# Side-chain swaps in a minibinder against a NIPSNAP family protein

The starting design was a helical minibinder of 94 residues, modelled against a NIPSNAP family protein from Nocardioides sp. HM61.

Target sequence: MITCVIDYTIDPAKTADFERFAAEWIRLVNEHGGQHHGYFLPAEGASDRALALFTFPSLARYEEFRALFGEHPEFIAADRIRDESGCVVRYERTFMRPVFAGDSPTA

Starting binder: MSEEEVEALLERVVDLVFPDDPERVELLRRLKEEGRGLVVIIDALLNVLNRDDPNADAAAEILAEVAPELNEYDRREVLRTIRAYRRRKRRRRQ

Predicted complex (target, then binder):
């Protein structure tokens, strides 16, 4: 299990566009072998920070998923929301080992 | 990119961006042995740019060098990130 964590800097004036972007990516992850844990937008505190977390069975499965990003029409369309609106200023993507409620780390 | 080119890139990234992080270095080396480390390498370099790390100039040069050999998506993201980093750097010097 590998979890992709994306830390976004967003434009606070464009959160509606960011929400549309997020909804598409939640669907795409869930449809293509992953489990999306959600997007988390500002409520209190910094107005320009958001997080997304999703998990794949392995990095190899994530790499297969990532190969679709510039090729599959729905992935291109999802990224166009970001690219045309400018709702995402920048992001950092990291890969982490998840520990879920009820999971056994060695099994 | 060939497996040999990915391996050479990994060694440059390890020395540049993770010189004193043996846990991350070991993870990247294990992924190199499996032939599946390129996305991690690219994202690590992009993260260096996006947080304006002291090594960001070196990371931008590596990314610019390898960008022509990446798929269209990764190449576009790399060039966009480099451009944005360089724009931010110029504003800070004014």
């Amino acid at each position: 299990m590998i979890t992709c964590v994306i830390d976004y800097t967003i434009d606070p004036a464009k959160t509606a566009d960011f929400e549309r972007f997020a909804a598409e990516w939640i669907r795409l992850v869930n449809e293509h072998g992953g489990q999306h844990h959600g997007y988390f937008l500002p409520a209190e505190g910094a107005s320009d920070r958001a997080l997304a977390l999703f998990t794949f069975p392995s990095l190899a499965r994530y790499e297969e998923f990532r190969a679709l990003f510039g090729e599959h029409p729905e992935f291109i369309a999802a990224d166009r929301i970001r690219d045309e609106s400018g709702c995402v200023v920048r992001y950092e993507r990291t890969f982490m080992r998840p520990v879920f409620a009820g999971d056994s780390p060695t099994a | 990119m060939s497996e040999e080119e990915v391996e050479a890139l990994l060694e440059r990234v390890v020395d540049l961006v993770f010189p004193d992080d043996p846990e991350r270095v070991e993870l990247l080396r294990r992924l190199k042995e499996e032939g599946r480390g390129l996305v991690v390498i690219i994202d690590a370099l992009l993260n260096v740019l996006n947080r304006d790390d002291p090594n960001a100039d070196a990371a931008a040069e590596i990314l610019a060098e390898v960008a022509p050999e990446l798929n269209e998506y990764d190449r576009r993201e790399v060039l966009r990130t480099i451009r944005a980093y360089r724009r931010r750097k110029r504003r800070r010097r004014q």

The binder lay across both helices and strands of the target, mainly using its third and fifth helices. Its Leu31 and Val40 rested on target Leu59, while its Asn47 and Asn50 hydrogen-bonded to a strand's backbone. Binder Asp43, Asp74 and Glu77 paired with target arginines.

Nothing here was measured: the structures were predicted, and each effect came from comparing one computed interface with another.

## Gly37Ala and Arg80Ala

The model suggested that Gly37Ala with Arg80Ala left affinity lower than in the starting design. In a binder loop, Ala37 leaned on target Glu63, which glycine had only grazed. In helix 5, Ala80 gave up a salt bridge to target Asp83. This variant alone could not apportion the loss, and the start remained the running best.

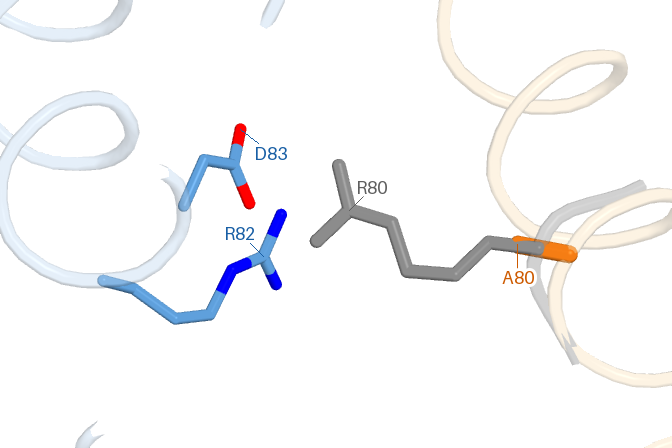
Arg80Ala beside target Arg82 and Asp83, with the old side chain gray, the new one orange and target residues blue. Dashes in these pictures mark polar contacts in a single prediction; a bond that most other predictions lack is treated as absent in the text.

## Val40Ile

When Val40Ile was tried, binding held about steady, per the model. Both side chains lay against target Leu59 and Phe95 from helix 3. This hydrophobic patch apparently accommodated the extra carbon without rewarding it, and valine stayed.

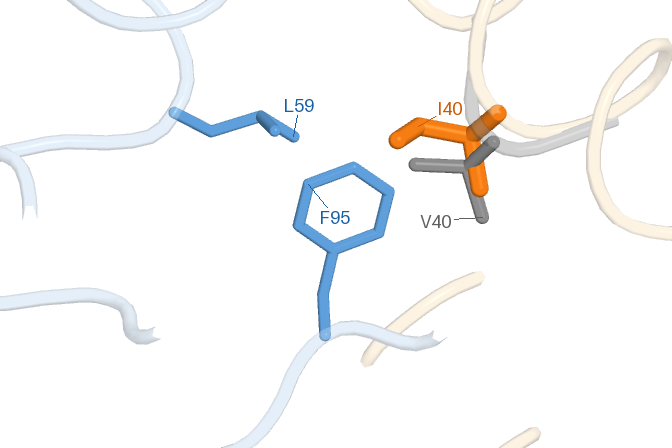
Val40Ile with target Leu59 and Phe95.

## Glu77Trp

With Glu77Trp, the modelled complex seemed far more loosely bound. From helix 5, glutamate had formed a salt bridge with target Arg82 and a hydrogen bond with target Tyr91. A bulky, neutral indole cannot replace that carboxylate, and the variant, which could not be placed reliably, was dropped.

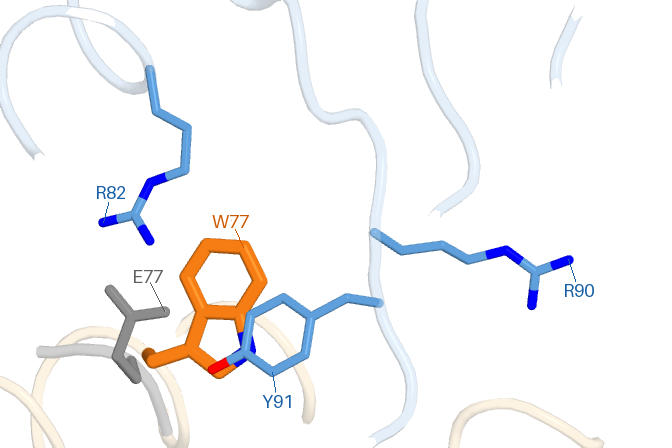
Glu77Trp with target Arg82, Arg90 and Tyr91.

## Glu77Tyr

Under Glu77Tyr, predicted affinity moved sharply downward. Tyrosine can hydrogen-bond, but it lacks the charge to pair with target Arg82, a likely reason for the fall. No dependable binding arrangement emerged, and glutamate was retained.

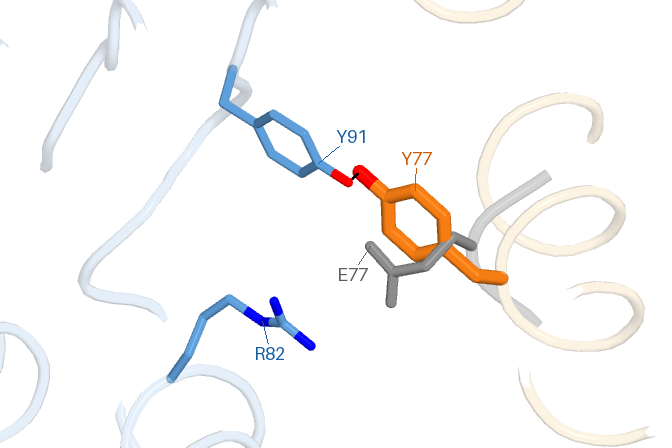
Glu77Tyr with target Arg82 and Tyr91.

## Glu77Arg

The model suggested that Glu77Arg left affinity far lower than before. The swap reversed the charge that had complemented target Arg82. Repulsion was plausible, although the structure was too uncertain to show it. The running best was unchanged.

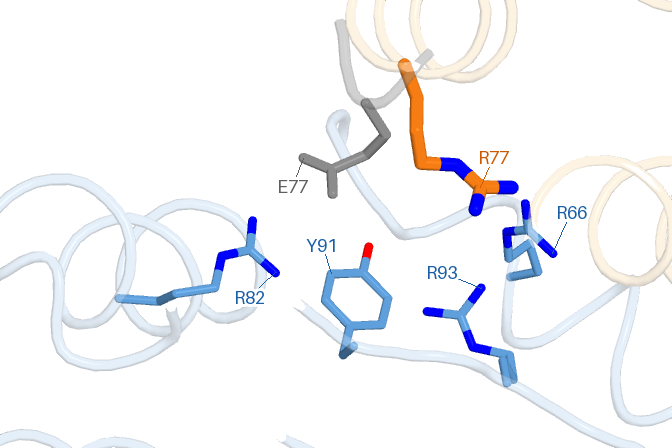
Glu77Arg with target Arg66, Arg82, Tyr91 and Arg93.

## Arg80Lys

Arg80Lys was tried, and predicted binding stayed much the same. Lysine reproduced both the salt bridge to target Asp83 and the unfavorable proximity to target Arg82. The two cations looked interchangeable, and arginine remained.

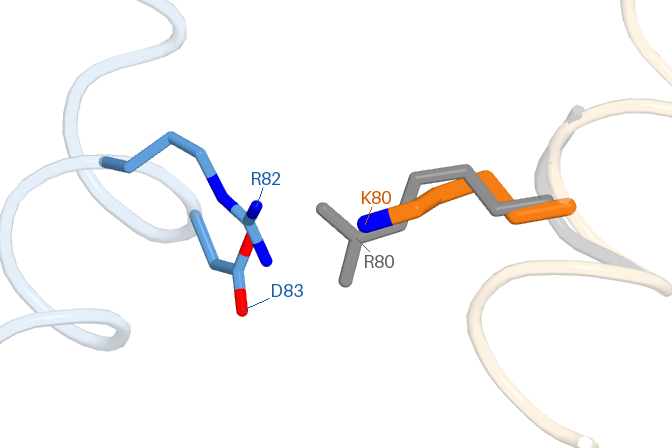
Arg80Lys with target Arg82 and Asp83.

## Arg51Val

With Arg51Val, the complex seemed far more loosely bound in the model. Arginine had reached from helix 3 to lie along target Glu92 and pair with its charge. Valine has neither the length nor the charge, which may explain why its placement was uncertain. The swap was discarded.

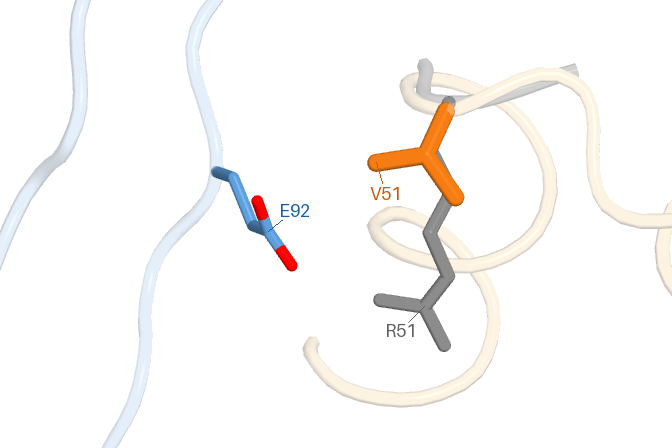
Arg51Val with target Glu92.

## Val66Ile

Under Val66Ile, the binder's predicted affinity moved upward. Neither residue at this helix 4 position made lasting contact with the target, so the contacts offered no explanation, though better packing within the binder was conceivable. This variant became the running best.

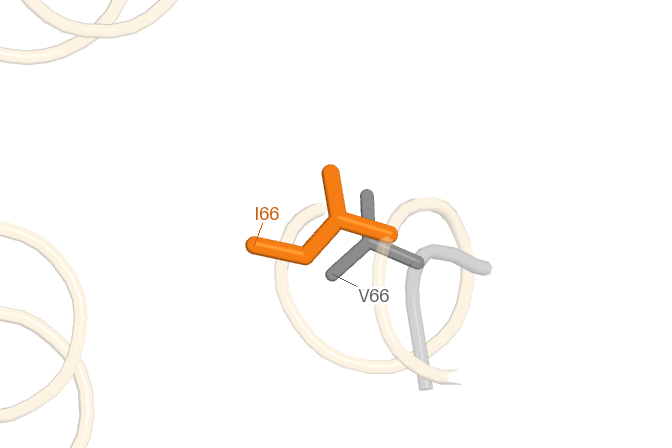
Val66Ile, with no target residue near enough to draw.

## Glu77Arg on the Ile66 background

The model suggested that Glu77Arg left affinity far below the new running best. This time the contacts could be read: the links to target Arg82 and Tyr91 were gone, and the new arginine sat near target Arg66 and Arg93. A cation seemed ill suited to such basic surroundings, and glutamate stayed.

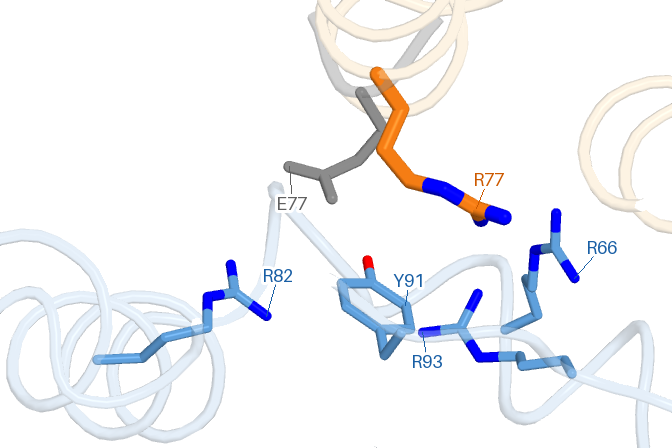
Glu77Arg among target Arg66, Arg82, Tyr91 and Arg93.

## Val39Phe and Asp74Phe

When Val39Phe and Asp74Phe were tried together, binding dropped steeply, per the model. In helix 3, Phe39 kept valine's contacts with target Glu63 and Arg66, exchanged Tyr62 for Ala67, and added a backbone hydrogen bond to Glu63. In helix 5, Phe74 lay against target Arg66 and Phe69 but forfeited aspartate's salt bridge to Arg66, and neighboring contacts shifted. Either lost charge or added bulk could have been responsible, and neither swap was kept.

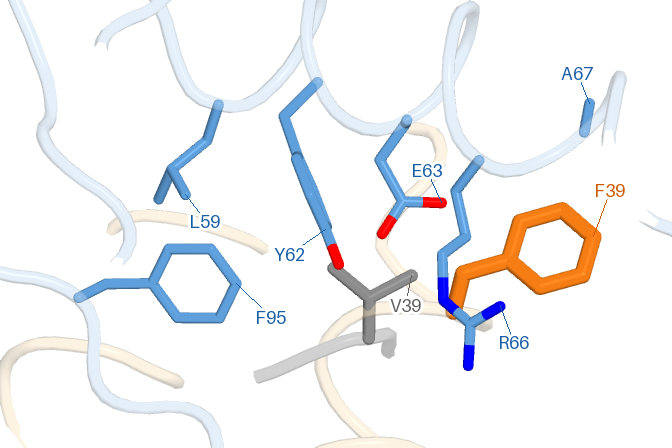
Val39Phe with target Leu59, Tyr62, Glu63, Arg66, Ala67 and Phe95.

## Arg36Asn

With Arg36Asn, the predicted complex seemed more tightly bound. In the running best, this loop arginine had rested on target Ala60 and Glu63 and formed a salt bridge with the latter. Asparagine instead gave a backbone hydrogen bond to Glu63, while binder Leu31 gained target Ile2 and binder Val39 lost Glu63. The smaller residue may have let the loop settle more favorably, and it was carried forward.

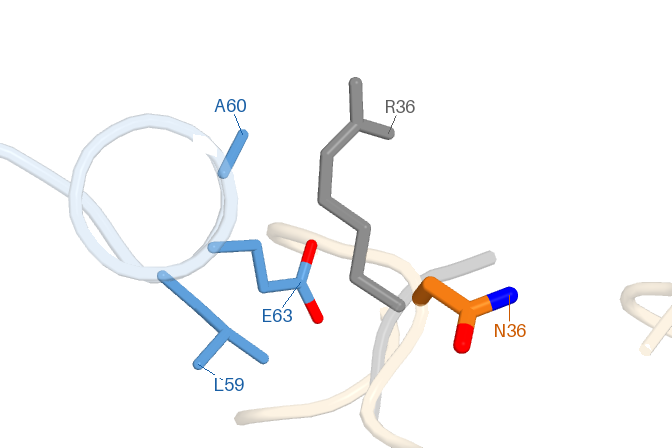
Arg36Asn with target Leu59, Ala60 and Glu63.

## Leu46Met and Ala84Gln

Under Leu46Met and Ala84Gln, computed affinity rose. Neither original residue had consistently reached the target. Now Met46 in helix 3 brushed target Tyr91, and Gln84 in helix 5 brushed target Val89 and Arg90. Binder Asn50 also gained target Glu92, while binder Val39 lost target Tyr62. Broader coverage of the strand may have helped, though neither swap could be credited alone. Both joined the running best.

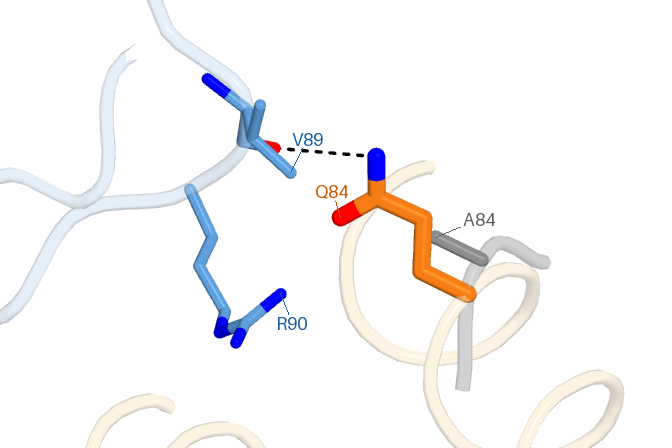
Ala84Gln with target Val89 and Arg90.

## Tyr73Lys

The model suggested that Tyr73Lys left affinity lower than before. In helix 5, tyrosine had lain on target Phe69 and hydrogen-bonded to target Arg93. Lysine kept Phe69, added target Gly70 and formed a salt bridge with target Asp79, but lost the hydrogen bond and approached target Arg82. The new ion pair apparently did not repay those costs, so tyrosine stayed.

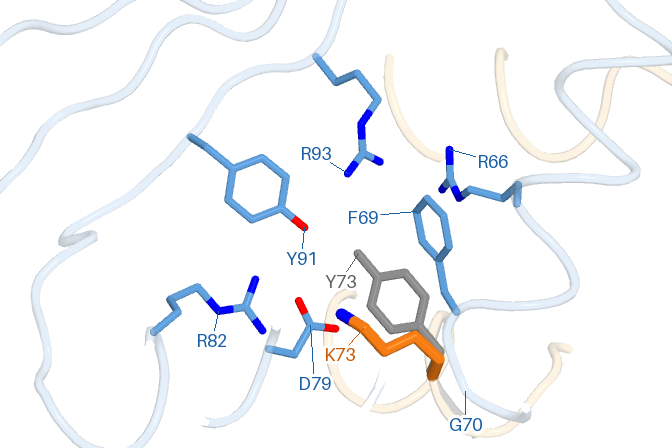
Tyr73Lys with target Arg66, Phe69, Gly70, Asp79, Arg82, Tyr91 and Arg93.

## Asn36Phe

Asn36Phe was tried, and binding fell, per the model. Phenylalanine found no stable partner, and the backbone hydrogen bonds from binder positions 36 and 37 to target Glu63 both vanished. Binder Leu31 also left target Leu59. The large ring probably unsettled the loop, and asparagine was retained.

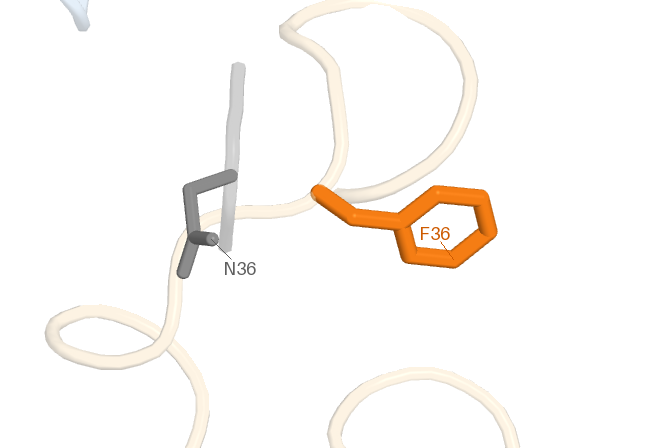
Asn36Phe, with the old binder overlaid on the new pose and no target residue near enough to draw.

## Leu38Phe and Met46Thr

With Leu38Phe and Met46Thr, the modelled complex seemed far more loosely bound. These helix 3 positions lost their light contacts with target Glu63 and Tyr91, respectively. The loop's backbone hydrogen bonds to Glu63 disappeared too, although binder Tyr73 and Arg88 gained contacts. The binder appeared to have shifted, for which either swap might account, and the pair was dropped.

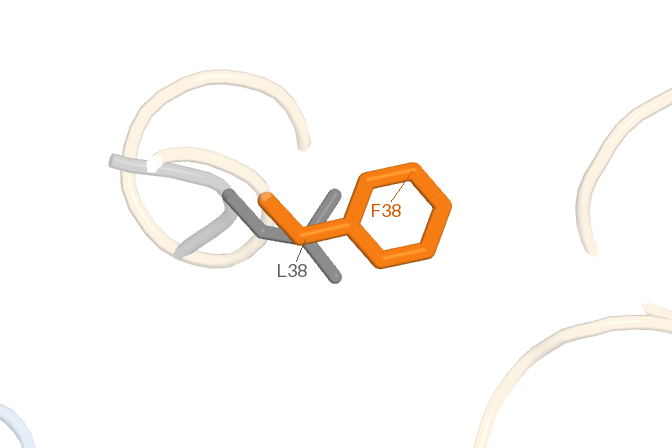
Leu38Phe, with no target residue near enough to draw.

## Glu77Met

Under Glu77Met, predicted affinity moved downward. Methionine only skimmed target Arg82 and Tyr91, replacing neither polar bond, and binder Tyr73 lost its hydrogen bond to target Arg93. The fall was milder than with aromatics or arginine on earlier backgrounds, perhaps because a flexible, neutral chain adds neither bulk nor repulsion. Glutamate remained.

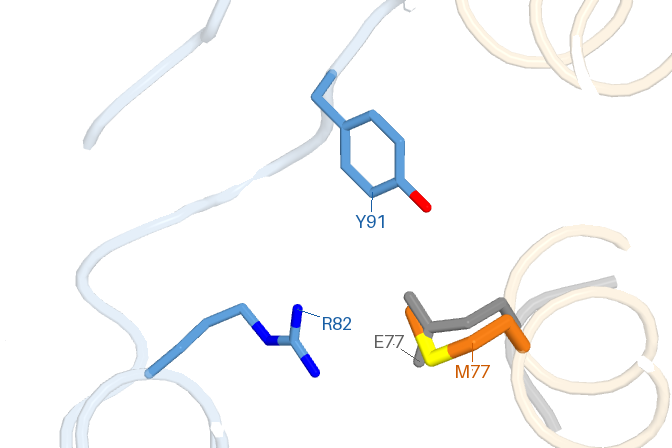
Glu77Met with target Arg82 and Tyr91.

## Gly37Arg and Gln84Arg

The model suggested that Gly37Arg with Gln84Arg left affinity far lower than before. Binder Arg37 made only glancing contact with target Glu63, losing glycine's backbone hydrogen bond. Binder Arg84 still grazed target Val89 but no longer target Arg90. A constrained loop or added positive charge could each have hurt, and neither swap was adopted.

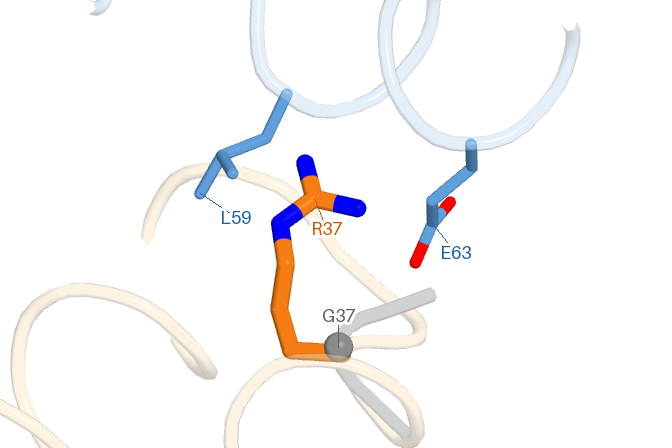
Gly37Arg with target Leu59 and Glu63.

## Arg80Ala

When Arg80Ala was tried alone, predicted binding held about steady. Alanine removed both the attraction to target Asp83 and the repulsion from target Arg82, which may have cancelled. This pointed to Gly37Ala as the likelier cause of the first variant's loss, although the background had since changed. Arginine stayed.

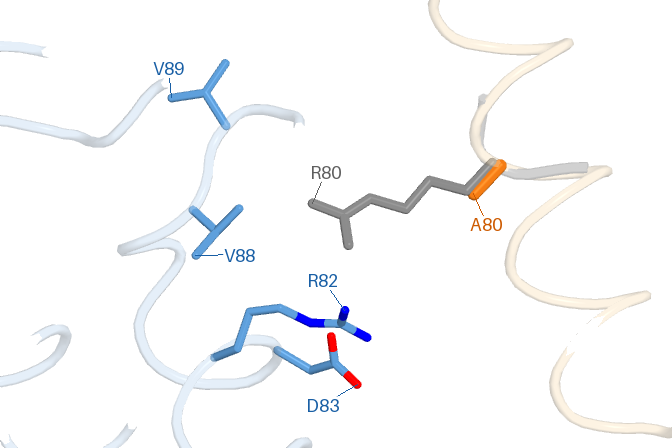
Arg80Ala with target Arg82, Asp83, Val88 and Val89.

## Val40Ala

With Val40Ala, the complex seemed about as tightly bound in the model. Alanine kept target Phe95 but lost target Leu59, while binder Val39 regained target Tyr62. As with isoleucine, size appeared to matter little here, and the running best stood.

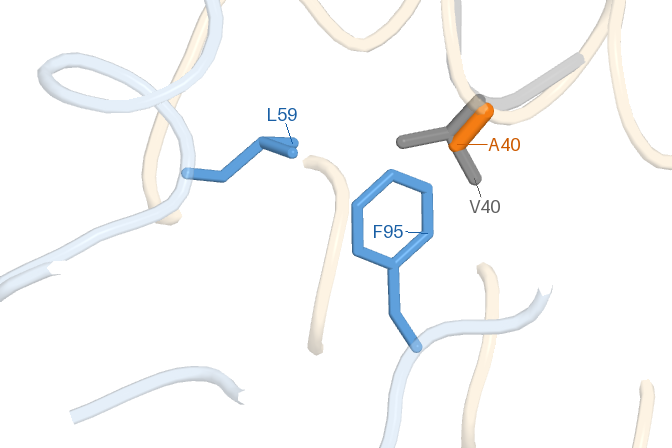
Val40Ala with target Leu59 and Phe95.

## The resulting design

The best design overall carried Arg36Asn, Leu46Met, Val66Ile and Ala84Gln. It was predicted to bind far better than the start, with a confidently modelled interface.

Final binder: MSEEEVEALLERVVDLVFPDDPERVELLRRLKEEGNGLVVIIDALMNVLNRDDPNADAAAEILAEIAPELNEYDRREVLRTIRQYRRRKRRRRQ

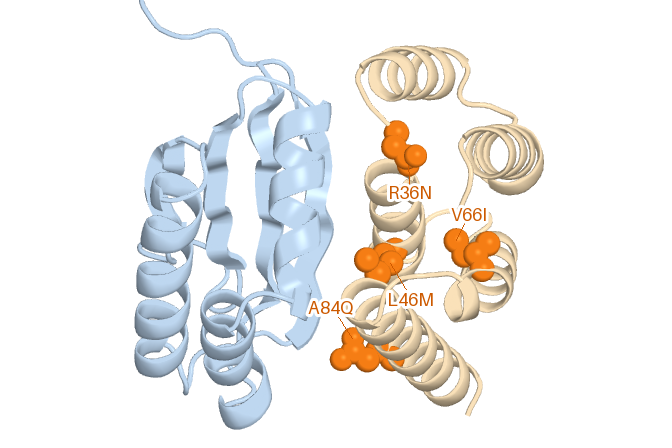
The final complex, with the target pale blue, the binder pale orange and side chains that differ from the start as orange spheres.

## What the target wants from a binder

The predictions favored acidic side chains facing the target's arginines. The clearest case was binder Glu77, bridging target Arg82 and Tyr91, where aromatic, basic and hydrophobic replacements all fared worse. Binder Asp43 and Asp74 paired with target Arg66, and Asp43 also with Arg93, though neither was tested alone. Beside them, tyrosine suited position 73 better than lysine.

Along the target's strand, binder Asn47 and Asn50 supplied hydrogen bonds to the backbone, and the long Arg51 was strongly preferred to valine against target Glu92. Met46 and Gln84 were favored as a pair, as was Ile66 on its own, away from the interface.

Near target Glu63, the predictions favored a compact loop of Asn36 and Gly37 making backbone hydrogen bonds. Binder Leu31 and Val40 covered the hydrophobic patch at target Leu59 and Phe95. Position 40 accepted alanine or isoleucine, and position 80 lysine or alanine.

The changes to avoid, by these predictions, were bulk in or beside the loop, loss of the carboxylate at 77, and new positive charge near the target's arginine cluster.